The target is an HTH merR-type domain-containing protein.

Target sequence: MLIGELAERAGVSTRTLRFYEQQGLITARRAPNGYRQYDESDLRLVAQIRSLLAAGFTLEETRPFVDCLRSGHATGDACPEPVAVYRRKLAEIDAEIRTLVRRRADVAAQLARACPGCTVPQEATNDHGDQRDLRRAGAERPGPGPGRLLGRLVPAVQDDRADP

Starting binder sequence: MTESEKIKEIITRGVVEAAAKGGMNSKSEEAAEDAIEKAIMKELGFSKEEADKALDAHMLFYFRQFELWAIAFANQ

Here is the predicted structure of the unmutated complex.
Amino acid sequence: MLIGELAERAGVSTRTLRFYEQQGLITARRAPNGYRQYDESDLRLVAQIRSLLAAGFTLEETRPFVDCLRSGHATGDACPEPVAVYRRKLAEIDAEIRTLVRRRADVAAQLARACPGCTVPQEATNDHGDQRDLRRAGAERPGPGPGRLLGRLVPAVQDDRADP
Amino acid sequence: MTESEKIKEIITRGVVEAAAKGGMNSKSEEAAEDAIEKAIMKELGFSKEEADKALDAHMLFYFRQFELWAIAFANQ
Repeated sequence: MLIGELAERAGVSTRTLRFYEQQGLITARRAPNGYRQYDESDLRLVAQIRSLLAAGFTLEETRPFVDCLRSGHATGDACPEPVAVYRRKLAEIDAEIRTLVRRRADVAAQLARACPGCTVPQEATNDHGDQRDLRRAGAERPGPGPGRLLGRLVPAVQDDRADP
Repeated sequence: MTESEKIKEIITRGVVEAAAKGGMNSKSEEAAEDAIEKAIMKELGFSKEEADKALDAHMLFYFRQFELWAIAFANQ
């Protein structure tokens, strides 16, 4: 298929596909007429990249998955390198959760000092009895604004259990 | 603000607007790219060729904005 058909079937622009090729994530074959040609395996590669990007992985993090599919595996995560990417991503997310928990604790302490009669809302997640609730976004700018959530889920590690 | 920082701001705004209008598909990406190029030309005084190259130079940032948008909608 030509680049226009691949773009439509994959749900991306042709600029996106040219960039993926520039990054070495897909490889077009050249037909005798000089046009880029792609097949169903290329559609699978683009679909894998798009799925990982939607899940919050960077484009560079998709490369081990692409390489795994190119090696003939049935899924992009059938190889050891993708598993390492998953583990690192989870560690990054856990570190962000700990940061948010610390920020909440700091604000709660300031609230308790400034307003001794005020209650501190419980968290949304807790292992044993001490629950603290993250309120949705302070409600000042409701909606799907990506900068609010996504700049906060990156990286570095540690499981910070919910504390009493 | 640097020229790159201004381009990134335009890209962010264009992705959010396009996503709100049409969802995530090849047509909405093409519409976002067109709107971003036009905004770069208007706000920074770039030619069409310069705006096209500026967007190409920022494609990783551009993809990141669509990724963030997709995650935000998936969580609704």

All structures and effects on binding described here are computed predictions, plausible but not measured.

In the first trial, the predicted affinity of the S26->D variant declines. Binder S26, in helix 2, rests against G11 and V12 in a target loop, whereas the aspartate variant cannot be placed on the target with confidence. A negative charge may be unwelcome near target E8, although no reliable structure supports this inference. The starting design remains the incumbent, the best design so far and the basis of the next trial.

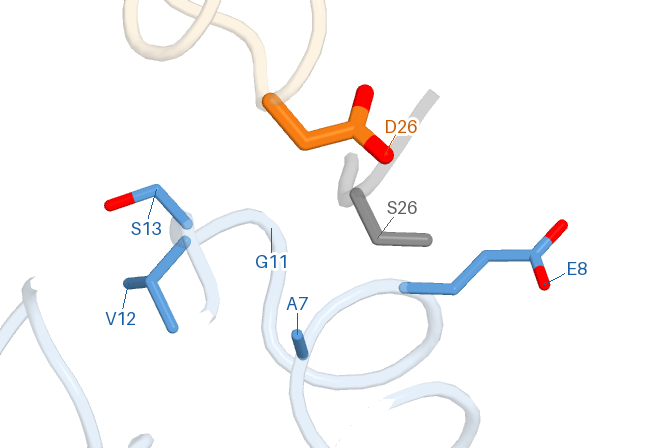
S26->D near target E8, G11 and V12, with the old side chain in gray, the new one in orange and target residues in blue. Dashes in these pictures mark polar contacts in a single prediction; the description keeps to bonds found in a majority of the models.

The F73->L variant, modelled in complex with the target, is seemingly no different as a binder. In binder helix 3, F73 lies against target P144. Leucine finds no lasting partner, and binder A70 also parts from target A54, which suggests that neither contact contributes much. The substitution is not retained.

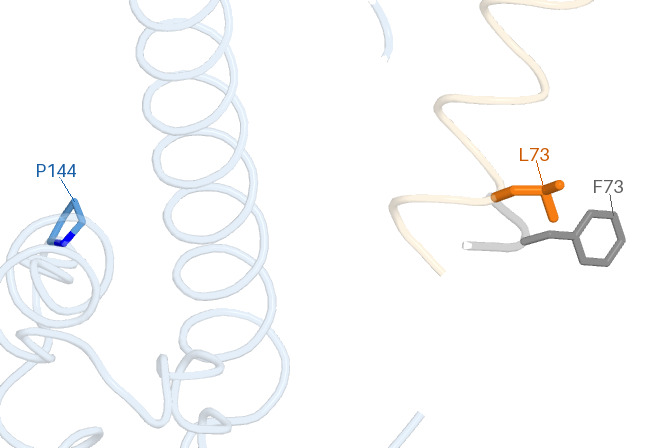
F73->L beside target P144.

M59->V + E67->D, both in binder helix 3, are predicted to disfavor binding strongly. In the incumbent, M59 lies across target R15 and F19, and E67 meets target L53; the variant has no dependable binding arrangement. Both replacements are shorter and may fail to reach these partners, but their effects cannot be separated. The incumbent stands.

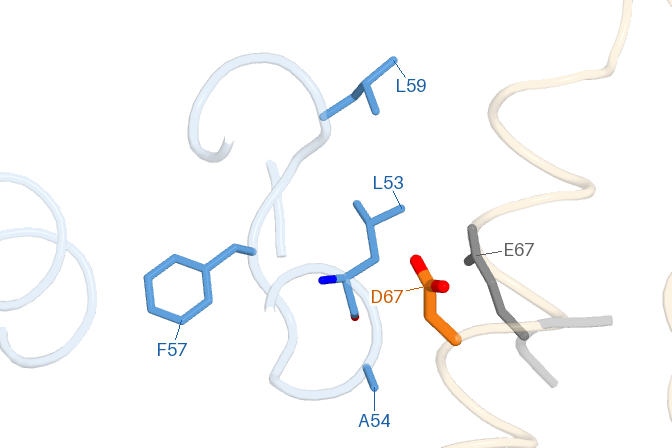
E67->D with target L53, A54, F57 and L59.

If F63->V were made, binding would probably be greatly improved. The binder's phenylalanine, in helix 3, touches target T16, F19, Y20 and L59, while valine keeps only F19 and Y20. The binder shifts, and the salt bridge to target R50 passes from binder E29 to E67, with smaller adjustments along target G11 to S13. A compact hydrophobic side chain plausibly lets the helix settle where a bulky ring obstructs it. This variant becomes the incumbent.

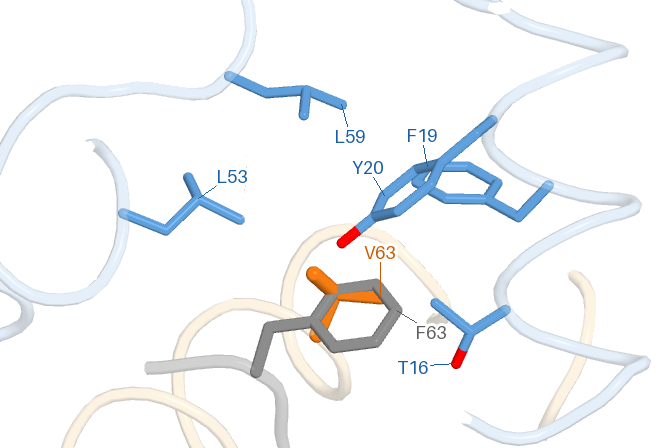
F63->V among target T16, F19, Y20, L53 and L59.

For the M59->R variant, the predicted affinity declines sharply. Arginine preserves the methionine's contact with target F19, but brings a positive charge close to target R15, and binder L55 loses its hold on R15 as the complex rearranges. Repulsion is the likely cause, and new contacts from binder E30 and R64 to target S13 and G56, respectively, do not appear to compensate. Methionine is kept.

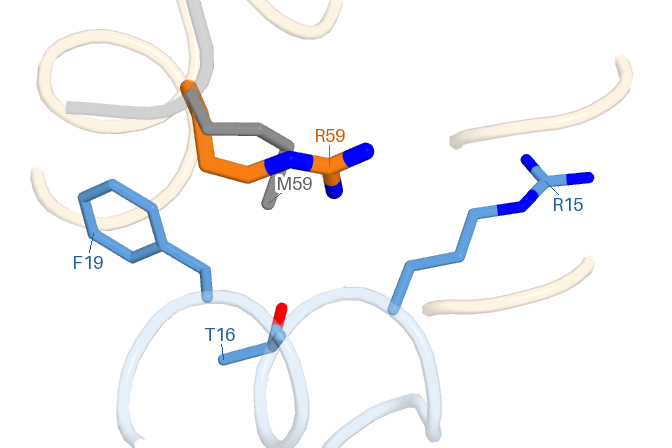
M59->R beside target R15, T16 and F19.

The modelled E30->L + L60->I variant is seemingly a weaker binder. In helix 2, L30 rests on target S13, which the glutamate only grazes; in helix 3, I60 keeps target F19 but gives up L59. Binder S26 gains a backbone hydrogen bond with target G11, binder V63 leaves target Y20, and target R50 pairs with binder E29 in place of E67. Poorer seating of helix 3 may be responsible, though neither substitution can be blamed alone. Neither is carried forward.

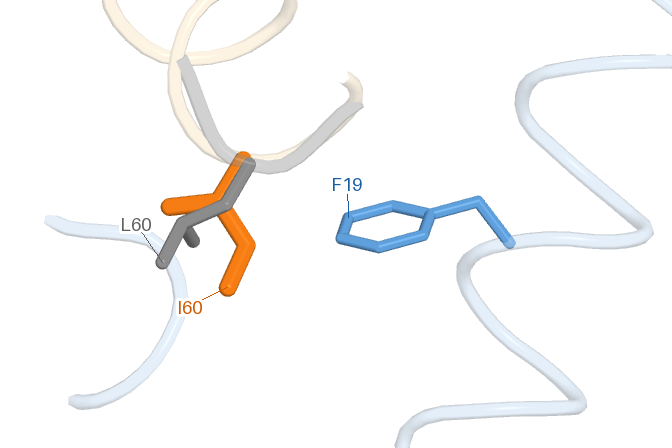
L60->I near target F19, with the old binder superimposed on the new pose.

M24->F, in a binder loop, has a neutral predicted influence on binding. Methionine only brushes target R50, and phenylalanine is similarly marginal against target G11 and R50, so the ring seems to find little surface to cover. The salt bridge from binder E67 to target R50 disappears, a sign that this bridge alone does not decide the outcome. The incumbent is unchanged.

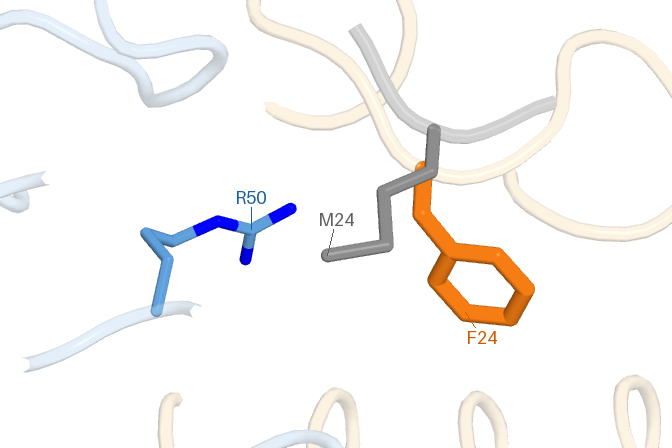
M24->F near target R50.

If S26->Q were made, binding would probably be unaffected. Glutamine keeps the contact with target V12 and adds G11, to which it also hydrogen-bonds backbone to backbone. Binder E29 regains its bridge to target R50, but packing is lost at target S13, Y20 and L59, so gains and losses may cancel. A neutral side chain seems better tolerated here than aspartate, but serine stays.

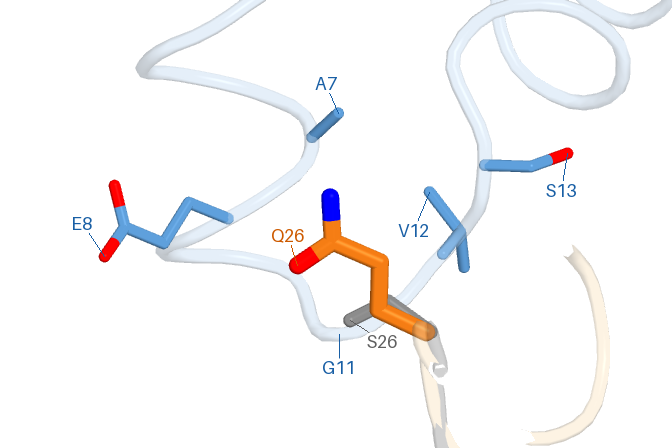
S26->Q near target G11, V12 and S13, with the old binder superimposed on the new pose.

For the D56->Y + M59->R variant, the computed affinity falls steeply. In the incumbent, both helix 3 positions engage target R15, D56 through a salt bridge and M59 through packing. The variant cannot be positioned reliably, so its contacts are unknown. Removing an acid while adding a base presumably makes the site hostile to R15, and M59->R is already damaging alone, so the tyrosine need not be at fault. The pair is discarded.

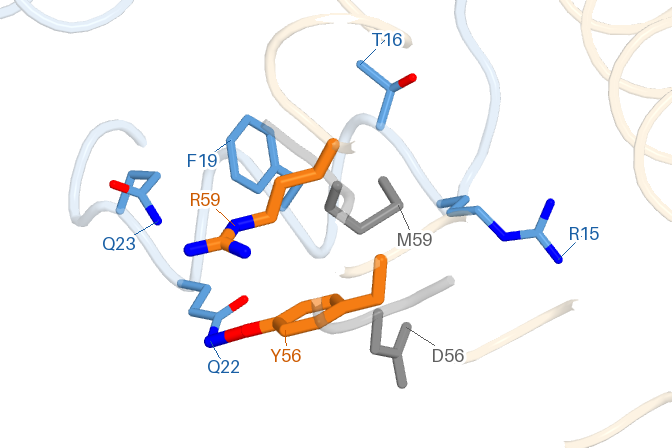
D56->Y + M59->R with target R15, F19, Q22 and Q23.

The F66->K + A72->Y variant, modelled with the target, is seemingly a stronger binder. Neither original helix 3 residue has a persistent target contact. K66 now touches and hydrogen-bonds to target T16, and Y72 lies against target L153 and P155; meanwhile binder E30 gains target S13 and binder S26 leaves target V12. An amine suits the threonine hydroxyl, and a ring suits leucine and proline, so either substitution could supply the benefit. Both enter the incumbent.

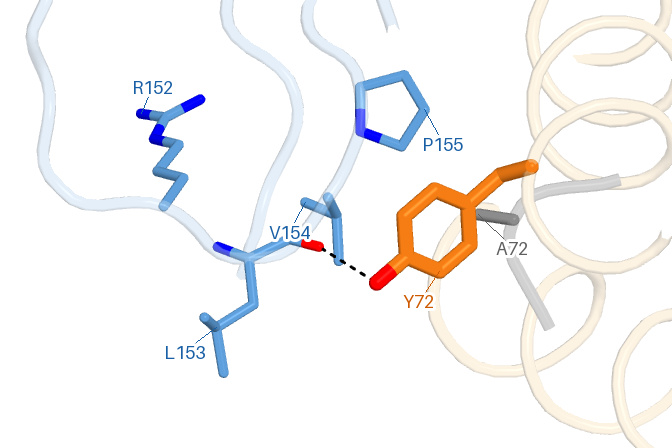
A72->Y beside target R152, L153, V154 and P155.

V63->M is predicted to disfavor binding. Methionine retains the valine's contacts with target F19 and Y20 and extends to L59, as phenylalanine does. In the shifted complex, binder K66 no longer packs against target T16, and binder E67 loses target R50. Both larger residues tried here thus fare worse than valine despite touching more of the target, which points to a limit on space. Valine is retained.

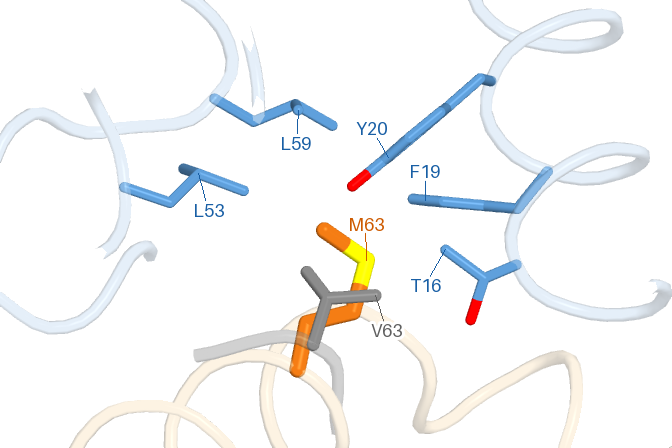
V63->M among target T16, F19, Y20, L53 and L59.

If R64->Q were made, binding would probably be improved. The arginine, in binder helix 3, contacts target T58 and forms a salt bridge with target D160. Glutamine keeps T58 and exchanges the bridge for a hydrogen bond to the backbone of target L59. Around target R15, binder D52 gains a backbone hydrogen bond and binder E33 loses its salt bridge. The short link to the target's main chain may locate the helix better than the long charged side chain does. This variant becomes the incumbent.

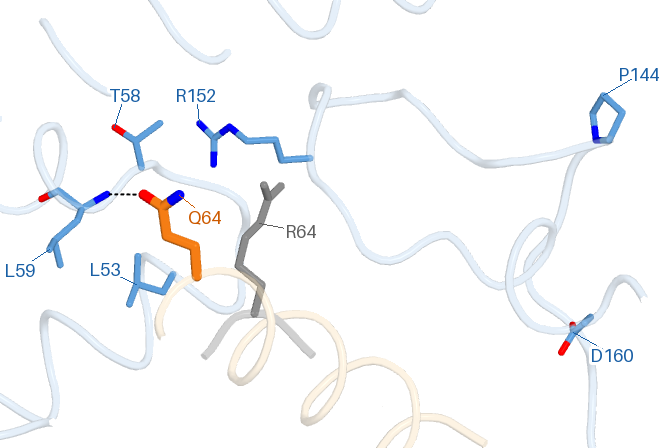
R64->Q with target T58, L59, R152 and D160.

For the E67->Y + W69->Y variant, the predicted affinity drops greatly. Binder position 69 has no stable target partner with either ring. Y67 still touches target R50 and L53 and adds A54, but a hydrogen bond replaces the salt bridge to R50. Although binder E33 regains its bridge to target R15, hydrogen bonds to target S13 and R15 are lost, as is the contact of binder V63 with target Y20. Bulk at position 67 may displace the helix, but an effect of position 69 cannot be excluded. The incumbent stands.

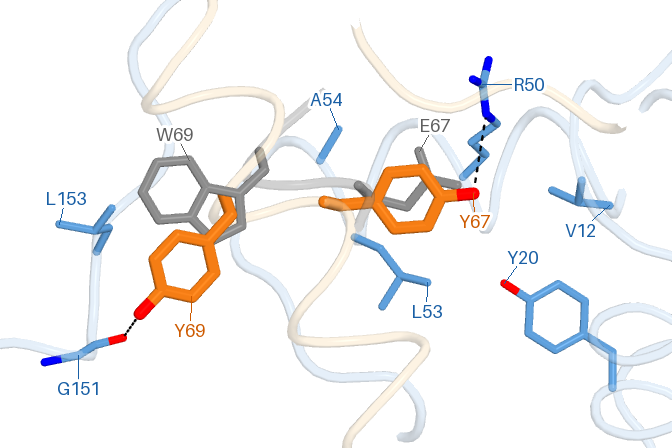
E67->Y + W69->Y with target Y20, R50, L53 and A54.

The modelled Q64->E variant seems to bind about as well as the incumbent. Glutamate reproduces both the contact with target T58 and the hydrogen bond to the backbone of target L59, while binder E9 picks up target V157. Length and an oxygen able to accept a hydrogen bond therefore appear to matter more than neutrality. Glutamine stays.

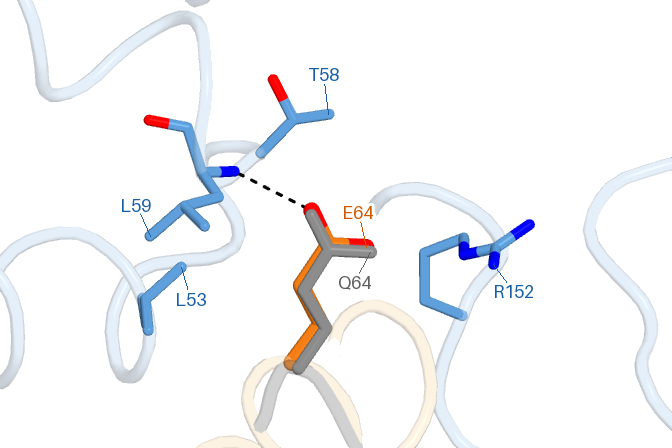
Q64->E near target L53, T58, L59 and R152.

I71->V, toward the end of binder helix 3, is expected to have a neutral influence on binding. Both side chains rest on target A54, despite a shift in the binder's position. The smaller branched residue apparently suffices to cover an alanine, but offers no advantage, and isoleucine is kept.

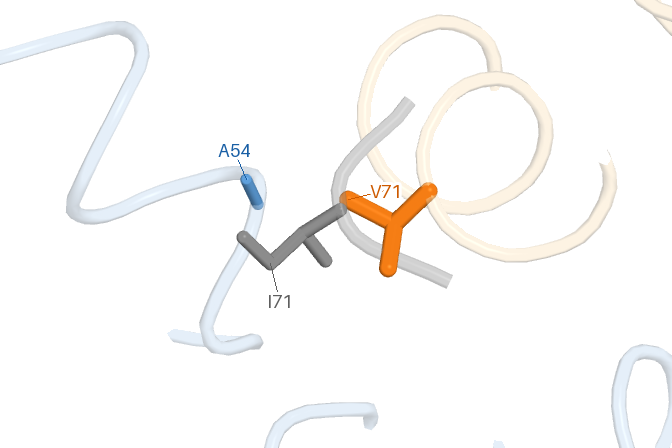
I71->V beside target A54.

If Y72->F were made, binding would probably be untouched. In the present incumbent, binder Y72 no longer holds a consistent target contact, and phenylalanine makes none either. The hydroxyl thus seems dispensable, although this does not establish whether the ring contributes to the earlier gain alongside K66. Tyrosine remains.

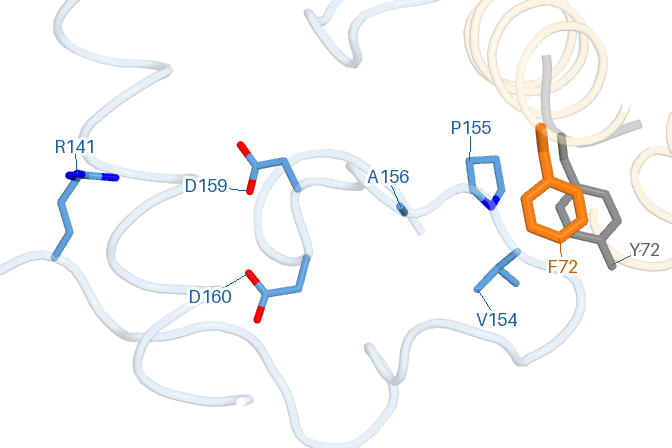
Y72->F with target V154, P155 and A156.

For the D56->W variant, the predicted affinity holds steady. The binder's aspartate forms a salt bridge with target R15, whereas tryptophan spreads over target R15, R18, F19 and Q22. Binder D52 loses its backbone hydrogen bond, but binder E33 recovers its bridge to R15 and binder L60 regains F19. Broad packing and a neighboring acid plausibly make up for the missing charge. The substitution is not adopted.

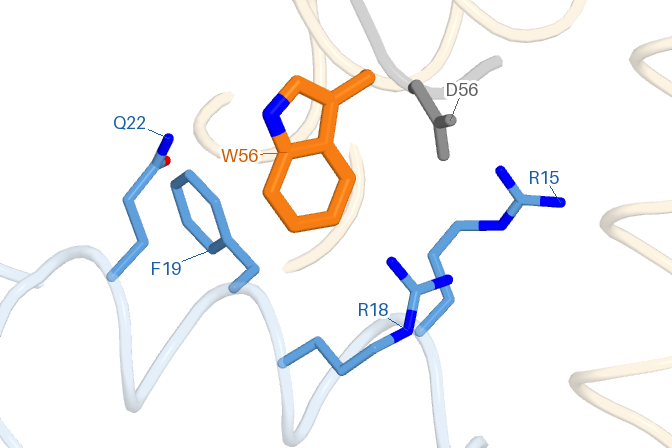
D56->W against target R15, R18, F19 and Q22.

The best design of the series carries F63->V + R64->Q + F66->K + A72->Y. It is predicted to bind far better than the starting design, and its interface is modelled with confidence.

Final binder sequence: MTESEKIKEIITRGVVEAAAKGGMNSKSEEAAEDAIEKAIMKELGFSKEEADKALDAHMLFYVQQKELWAIYFANQ

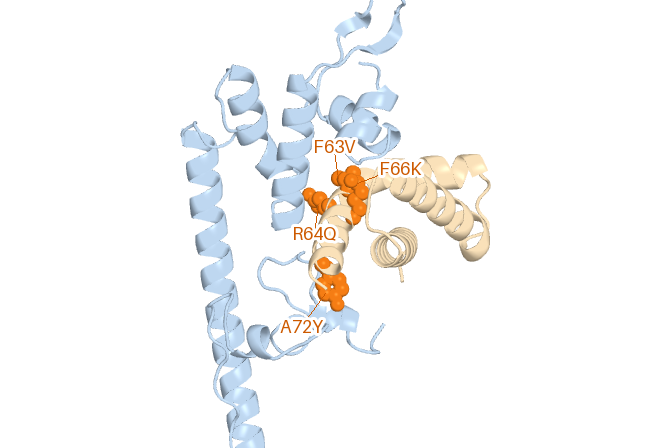
The final complex, with the target in pale blue, the binder in pale orange and the side chains that differ from the start as orange spheres.

Taken together, the predictions favor a binder that surrounds target R15 with acidic and nonpolar side chains. Binder E37, D52 and D56 supply salt bridges, and L55 and M59 supply packing, with tryptophan an acceptable alternative at position 56. In helix 2, the polar S26, E29 and E33 hydrogen-bond along target V12, S13 and T16. In helix 3, the preference is for a small hydrophobic residue at 63 against target F19 and Y20, a glutamine-sized hydrogen-bond acceptor at 64 for the backbone of target L59, and probably glutamate at 67 beside target R50 and L53. Binder L60, L68 and I71 add nonpolar contacts with target L59, V154 and A54, respectively. K66 and Y72 are favored as a pair, although their initial contacts do not persist and K66 ends up near the like charge of target R50.

The predictions argue against arginine at binder position 59, aspartate at 26 and large side chains at 63. Shortening positions 59 and 67 together, placing tyrosines at 67 and 69, and combining L30 with I60 are also disfavored, without evidence that isolates either member of each pair. On this target, suitable size and charge appear to count for more in predicted binding than simply touching more residues.